# Antibody Fv variants against UPF0122 protein PSTEL_16630

The target was UPF0122 protein PSTEL_16630 from Paenibacillus: MSQGNRLEKTNRINLLFAFYEPLLTDKQQTFLKYYFHDDFSLGEIAAEFEISRQAVYEHIKRAEQVLENYETKLGLLSKHETRTMYFGELRRIRNEAALPESYGQRLNEIVDSLENLE

Starting Fv, numbered sequentially along each chain: VH: QVQLQESGPGLVKPSQTLSLTCSFSGFSRVHSLRGGGWIRQPSGKGLEWLAHIRRDDDKHYNPSLKSRLTISKDTSKNQVSLKITSVTAADTAVYFCARINTKANIFPSWGQGTLVTVSS VL: DIQMTQSTSSLSASVGDRVTITCRASQSVSIYLNWYQQKPGKAVKLLIYWTFFRQSGVPSRFSGSGSGTDYTLTISSLQQEDFATYFCQQINSLPWTFGQGTKLEIK

Co-folded model of the target and the binder:
Amino acid sequence: MSQGNRLEKTNRINLLFAFYEPLLTDKQQTFLKYYFHDDFSLGEIAAEFEISRQAVYEHIKRAEQVLENYETKLGLLSKHETRTMYFGELRRIRNEAALPESYGQRLNEIVDSLENLE
Amino acid sequence: QVQLQESGPGLVKPSQTLSLTCSFSGFSRVHSLRGGGWIRQPSGKGLEWLAHIRRDDDKHYNPSLKSRLTISKDTSKNQVSLKITSVTAADTAVYFCARINTKANIFPSWGQGTLVTVSS
Amino acid sequence: DIQMTQSTSSLSASVGDRVTITCRASQSVSIYLNWYQQKPGKAVKLLIYWTFFRQSGVPSRFSGSGSGTDYTLTISSLQQEDFATYFCQQINSLPWTFGQGTKLEIK
Repeated sequence: MSQGNRLEKTNRINLLFAFYEPLLTDKQQTFLKYYFHDDFSLGEIAAEFEISRQAVYEHIKRAEQVLENYETKLGLLSKHETRTMYFGELRRIRNEAALPESYGQRLNEIVDSLENLE
Repeated sequence: QVQLQESGPGLVKPSQTLSLTCSFSGFSRVHSLRGGGWIRQPSGKGLEWLAHIRRDDDKHYNPSLKSRLTISKDTSKNQVSLKITSVTAADTAVYFCARINTKANIFPSWGQGTLVTVSS
Repeated sequence: DIQMTQSTSSLSASVGDRVTITCRASQSVSIYLNWYQQKPGKAVKLLIYWTFFRQSGVPSRFSGSGSGTDYTLTISSLQQEDFATYFCQQINSLPWTFGQGTKLEIK
């Protein structure tokens, strides 16, 4: 049985957080880390910060929207996904082509280096 | 720093029920037991996910063990337990418990494992 | 069930080497792939989750890449403490499944 929609949302928010964390306020970073990274419940966060569960929910929802707004404007996640797809295609072509071994090794080094950029 | 320790019988005879307990400790003041999972490793072989239980008592089992598995938790004792009925020699393995992050479906912390041998 | 294959069961390498460990899924796992490190008698350690995120406390020499069915773990400059067995795991769909492991040994 797939858990697709909930896992998909969590995956997306964590990916966006990885790209845009430095642009969030300290409070936004803290609430997202507690909720998504550390797996705190809304009630546990509310107790830690002595605010209501509804206030915690509102902070998290606002932080999620800020992340989506940055992605709408900057597209860093979308561009990363596109580059990852093309790097996979390059590796497949290298595996299928009859390249001299030194050229194949150099190609792998270049693709690996490009993937490790940011 | 959450720490996990498995407890189990060491030796179990075929056809009996294997019972395992994982004790969690080191929670902060506001943390609670969120759930946990069980993974096993037969000697010289890979890892096999067995079951996990979430904070809300939602349970998931590996279908390859044909409902021989029962997972439960006791939040007052910070424990997660697994039972495997009708064991055979194929159930001989090191059994690991792990904490689950239910939002990411990852096992960020594991116990050191406990060996269980099924032998007559 | 999604089967995970680590075609290489054992690798020999020296300190300072760049090491790449591969993992192939029988169908797409949409980047929902984790890497773990296992040493005898020690708790298994999560290294990389969701293909490329390092778990807290994991050195930057560890990196992951891949998409679809093909995934890699790379150790850019091997250290003495990195000799261990490495497992991939898919969490795209239940049952969650692991590769058989790749043992990294001192040459």

All structures were predicted, and the outcomes reflect computed assessments of those structures rather than measured binding.

## Trial 1: heavy Arg54Ser and Lys103Arg

Heavy Arg54Ser with Lys103Arg scored about level with the starting design, which remained the template for further swaps. Ser54 removed a like charge near target Arg6, while Arg103 kept the lysine's contacts and added a backbone hydrogen bond to target Asn14. The pose shifted, however, and heavy Ser32 lost its hydrogen bonds to target Glu44, possibly offsetting any gain.

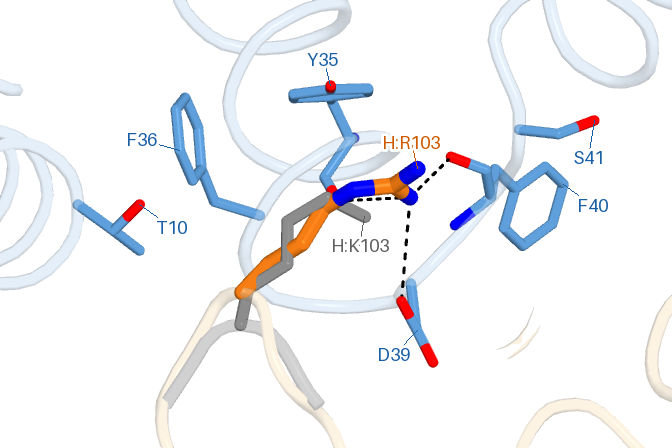
Heavy Lys103Arg, with the old side chain gray, the new one orange, and target residues including Tyr35, Phe36 and Asp39 blue. These views use one predicted model apiece and draw its polar contacts as dashes; the text goes by what most predictions agree on, which may be fewer bonds.

## Trial 2: heavy Arg54Tyr and Ala104Leu

Heavy Arg54Tyr with Ala104Leu scored far above the template and replaced it. Tyr54 exchanged the like charge near target Arg6 for a hydrogen bond to target Gln3. Leu104 reached target Asn14 and His37, where alanine had made no lasting contact. Both reduced repulsion and fuller packing may have helped.

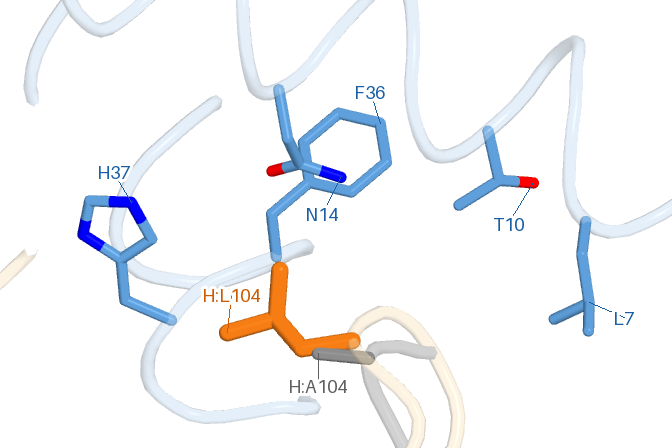
Heavy Ala104Leu beside target Asn14, Phe36 and His37.

## Trial 3: heavy Lys103Leu and light Trp50Asn

With heavy Lys103Leu and light Trp50Asn, the design scored far below the template. Leucine still lay against target Tyr35 and Phe36, but could not reproduce lysine's salt bridge to target Asp39 or its hydrogen bonds to the target backbone at Tyr35 and Phe40. Light Asn50 hydrogen-bonded to target Asn11 but gave up tryptophan's packing against target Asn11 and Asn14.

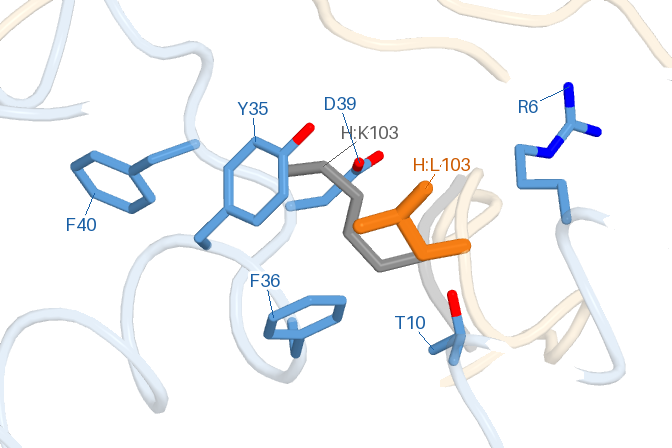
Heavy Lys103Leu among target Tyr35, Phe36, Asp39 and Phe40.

## Trial 4: heavy Arg29Asn and Arg34Phe, light Ile31Tyr

Heavy Arg29Asn and Arg34Phe with light Ile31Tyr scored above the template, and all three swaps were carried forward. Light Ile31 had rested on target Leu15; tyrosine also reached target Leu77, His80 and Glu81, hydrogen-bonding to the histidine. This broader contact may have outweighed the loss of heavy Arg34's interactions with target Asp39 and Glu44. Neither heavy Phe34 nor Asn29 consistently engaged the target.

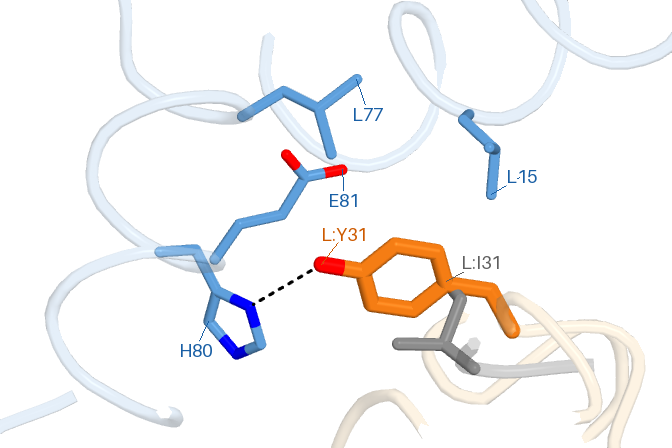
Light Ile31Tyr with target Leu15, Leu77, His80 and Glu81.

## Trial 5: heavy His31Arg, His60Tyr and Asn101Ser

Together, heavy His31Arg, His60Tyr and Asn101Ser scored far below the template. Arg31 gained a salt bridge to target Glu44, and position 60 only grazed the target either way. The shorter Ser101 lost asparagine's hydrogen bonds to the target backbone at Phe36 and His37, a plausible cause, although this swap was not tested alone.

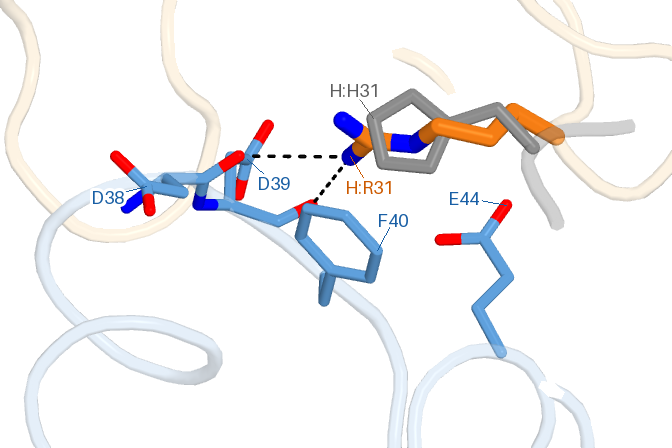
Heavy His31Arg near target Asp38, Asp39, Phe40 and Glu44.

## Trial 6: heavy Asn101Arg and Leu104Phe, light Tyr32Phe

The variant carrying heavy Asn101Arg and Leu104Phe and light Tyr32Phe scored far below the template. It could not be placed reliably on the target, so its contacts were unknown. Larger side chains may have crowded target Phe36 and His37, where heavy Asn101 and Leu104 had fitted. Light Phe32 also lacked the hydroxyl of the tyrosine that had hydrogen-bonded to target Asn11.

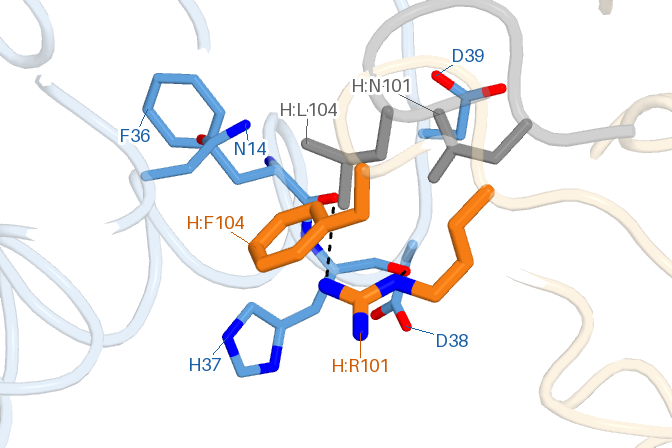
Heavy Asn101Arg and Leu104Phe with target Asn14, Phe36, His37 and Asp39.

## Trial 7: heavy His31Arg and light Phe53Ile

Heavy His31Arg with light Phe53Ile scored on a par with the template and was not retained. Like histidine, Arg31 bonded to the backbone of target Asp38 and leaned on target Phe40. Light Phe53 had covered target Asn14, Phe17, Ala18 and His37, whereas isoleucine reached only Ala18. The contacts did not explain why this loss was tolerated.

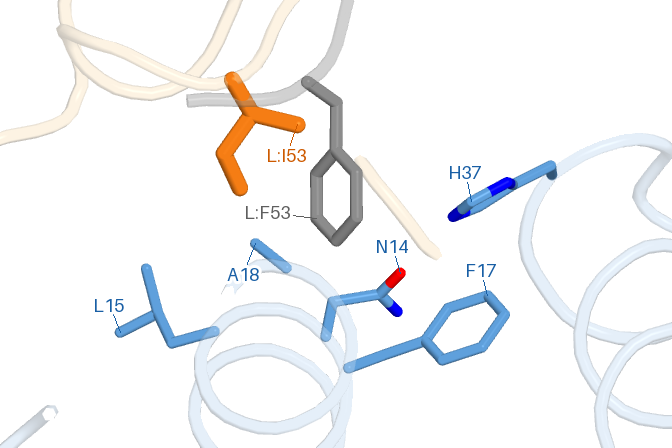
Light Phe53Ile beside target Asn14, Phe17, Ala18 and His37.

## Trial 8: heavy Phe34Arg and Asn105Gly

Heavy Phe34Arg with Asn105Gly scored about the same as the template, which stayed in place. Arg34 recovered its contacts with target Asp39 and Glu44, but heavy Arg55 lost its hydrogen bond to the backbone of that aspartate, suggesting overlapping roles for the two arginines. Heavy position 105 made no persistent contact before or after.

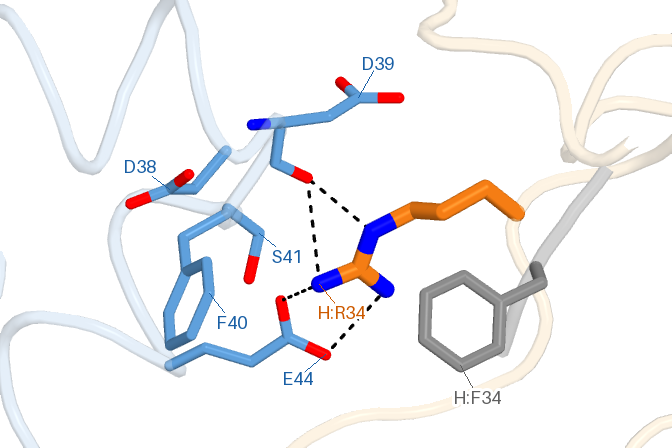
Heavy Phe34Arg near target Asp39, Phe40 and Glu44.

## Trial 9: heavy Ser32His and Lys103Arg

The pairing of heavy Ser32His and Lys103Arg scored far below the template. His32 kept a backbone hydrogen bond to target Glu44 but lost the one from serine's side chain. Arg103 preserved the lysine's contacts and added a backbone hydrogen bond to target Thr10. Since Arg103 had been tolerated in trial 1, His32 seemed the likelier cause, though the templates differed.

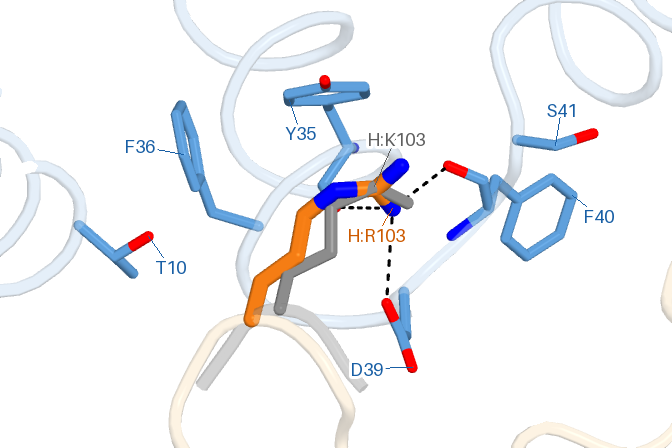
Heavy Lys103Arg with target Thr10, Tyr35, Phe36 and Asp39.

## Trial 10: heavy Asn101Tyr and light Tyr49Val

Heavy Asn101Tyr combined with light Tyr49Val scored far below the template. No dependable pose emerged. Both original residues had hydrogen-bonded to target His37, so a bulky ring at heavy 101 and a short nonpolar side chain at light 49 may have disrupted the same patch.

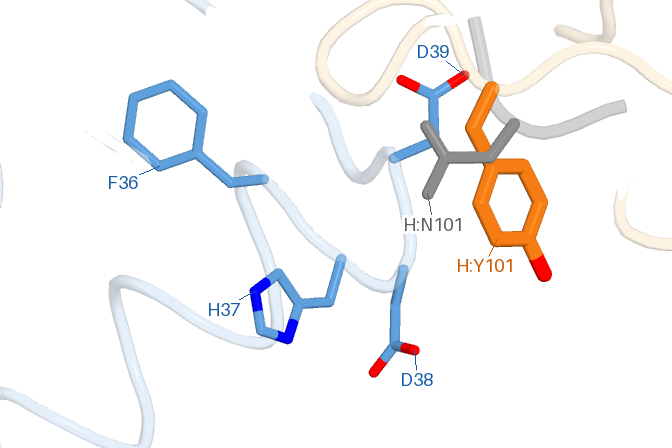
Heavy Asn101Tyr with target Phe36, His37, Asp38 and Asp39.

## Trial 11: heavy Lys103Leu and light Phe53Leu

With heavy Lys103Leu and light Phe53Leu, the Fv scored far below the template. Heavy Leu103 again forfeited the salt bridge to target Asp39 and the hydrogen bonds to the target backbone, while light Leu53 touched only target Ala18. A similar loss at light 53 had been tolerated in trial 7, making the missing lysine the more probable explanation.

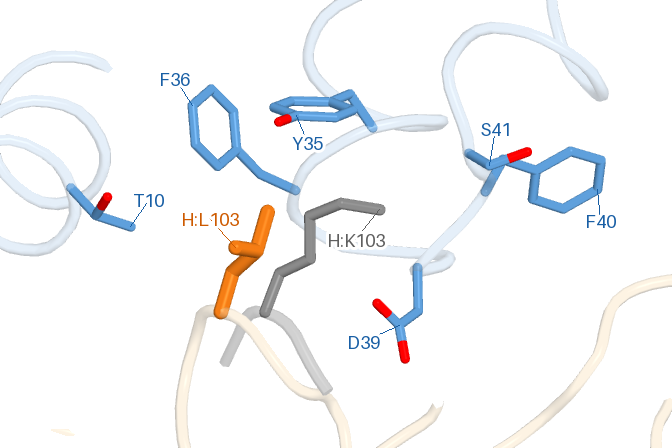
Heavy Lys103Leu beside target Tyr35, Phe36, Asp39 and Phe40.

## Trial 12: heavy Asn105Ile and light Tyr49Trp

Heavy Asn105Ile with light Tyr49Trp scored below the template. Ile105 gained packing against target Leu7. Trp49 lay against target Asn14 and His37 but lacked tyrosine's hydrogen bond to the histidine, and light Tyr31 lost its packing with target Leu15 and Leu77. The new nonpolar contacts apparently did not compensate.

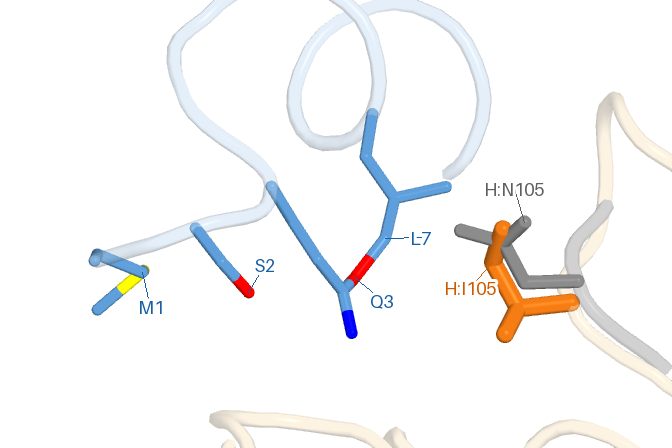
Heavy Asn105Ile near target Gln3 and Leu7.

## Trial 13: heavy Arg55His and Ile100Leu

Heavy Arg55His with Ile100Leu scored above the template and took its place. His55 gave up arginine's bonds to target Asp39 and Glu44 and merely brushed target Arg6, while position 100 stayed in marginal contact with target Asp39. The swapped residues' own contacts did not explain the gain. It may have been indirect, as heavy Leu33 now packed against target Asp39 and Ser41, and heavy His60 against target Gln3.

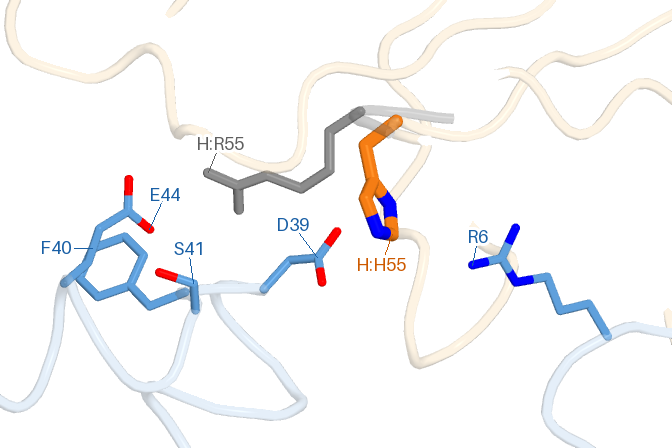
Heavy Arg55His with target Arg6, Asp39, Ser41 and Glu44.

## Trial 14: heavy His31Arg, Thr102Glu and Pro108Ala

The combination of heavy His31Arg, Thr102Glu and Pro108Ala scored below the template. Glu102 kept the backbone hydrogen bond to target Asp39 but lost the one from threonine's hydroxyl, and its negative charge probably suited the aspartate poorly. Heavy positions 31 and 108 made little or no contact either way. The packing recently gained by heavy Leu33 and His60 also disappeared.

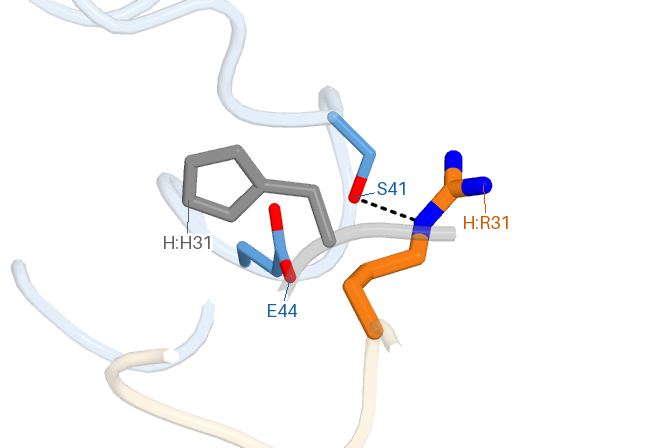
Heavy His31Arg near target Ser41 and Glu44, with the old binder superimposed on the new pose.

## Trial 15: heavy Tyr54Gln and light Phe52Ile

Heavy Tyr54Gln with light Phe52Ile scored far below the template. Tyr54 had packed against target Arg6 in this template, whereas glutamine found no stable partner, and the salt bridge from heavy Asp56 to that arginine was also lost. Light Ile52 contacted target Leu15 in place of Ala18 and Phe19. Removing either aromatic ring could have contributed.

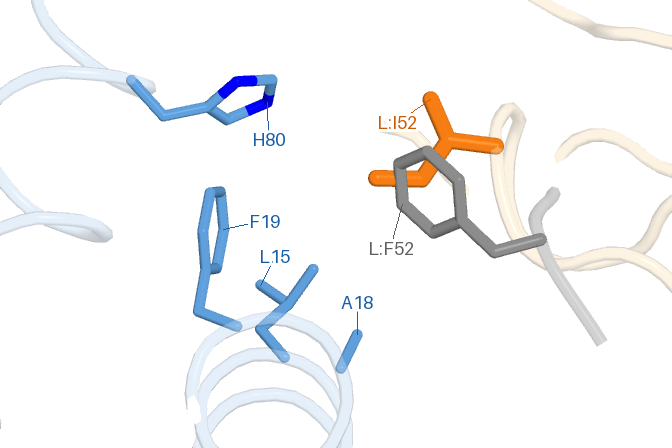
Light Phe52Ile beside target Leu15, Ala18 and Phe19.

## The combined swaps and what the predictions favor

The best design, from trial 13, scored far above the start and had a confidently predicted interface. It carried heavy Arg29Asn, Arg34Phe, Arg54Tyr, Arg55His, Ile100Leu and Ala104Leu, together with light Ile31Tyr.

Its sequence was: VH: QVQLQESGPGLVKPSQTLSLTCSFSGFSNVHSLFGGGWIRQPSGKGLEWLAHIYHDDDKHYNPSLKSRLTISKDTSKNQVSLKITSVTAADTAVYFCARLNTKLNIFPSWGQGTLVTVSS VL: DIQMTQSTSSLSASVGDRVTITCRASQSVSYYLNWYQQKPGKAVKLLIYWTFFRQSGVPSRFSGSGSGTDYTLTISSLQQEDFATYFCQQINSLPWTFGQGTKLEIK

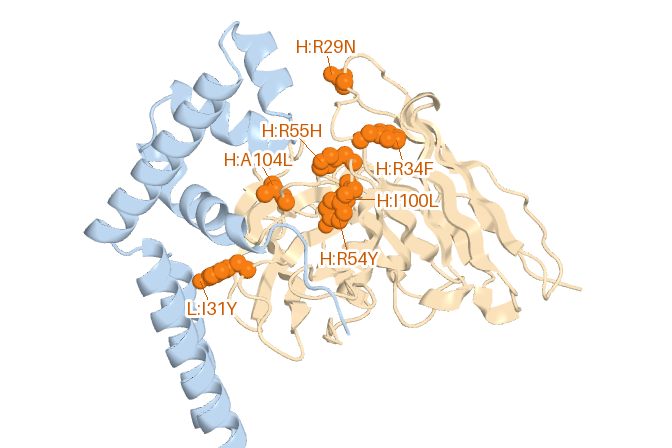
The whole final complex, with the target pale blue, the binder pale orange, and side chains that differ from the start as orange spheres.

Because swaps always came in groups, preferences at single positions are inferences. Against target residues Tyr35 to Phe40, the predictions favored closely fitted polar side chains: heavy Asn101 bonding to the backbone, heavy Thr102 offering a hydroxyl to target Asp39, and a positive charge at heavy 103. Nearby, they favored heavy Leu104 against target Asn14, Phe36 and His37, the small hydroxyl-bearing heavy Ser32 at target Glu44, and heavy Tyr54 with acidic neighbours around target Arg6.

On the light chain, they favored aromatic residues over the target's helices, notably Tyr31, Trp50 and Phe52, with Tyr32 and Tyr49 hydrogen-bonding to target Asn11 and His37, respectively. Light 53 appeared more tolerant. The predictions argued against replacing heavy Asn101, placing an acid at heavy 102, removing the charge at heavy 103, or trading established hydrogen bonds for nonpolar bulk.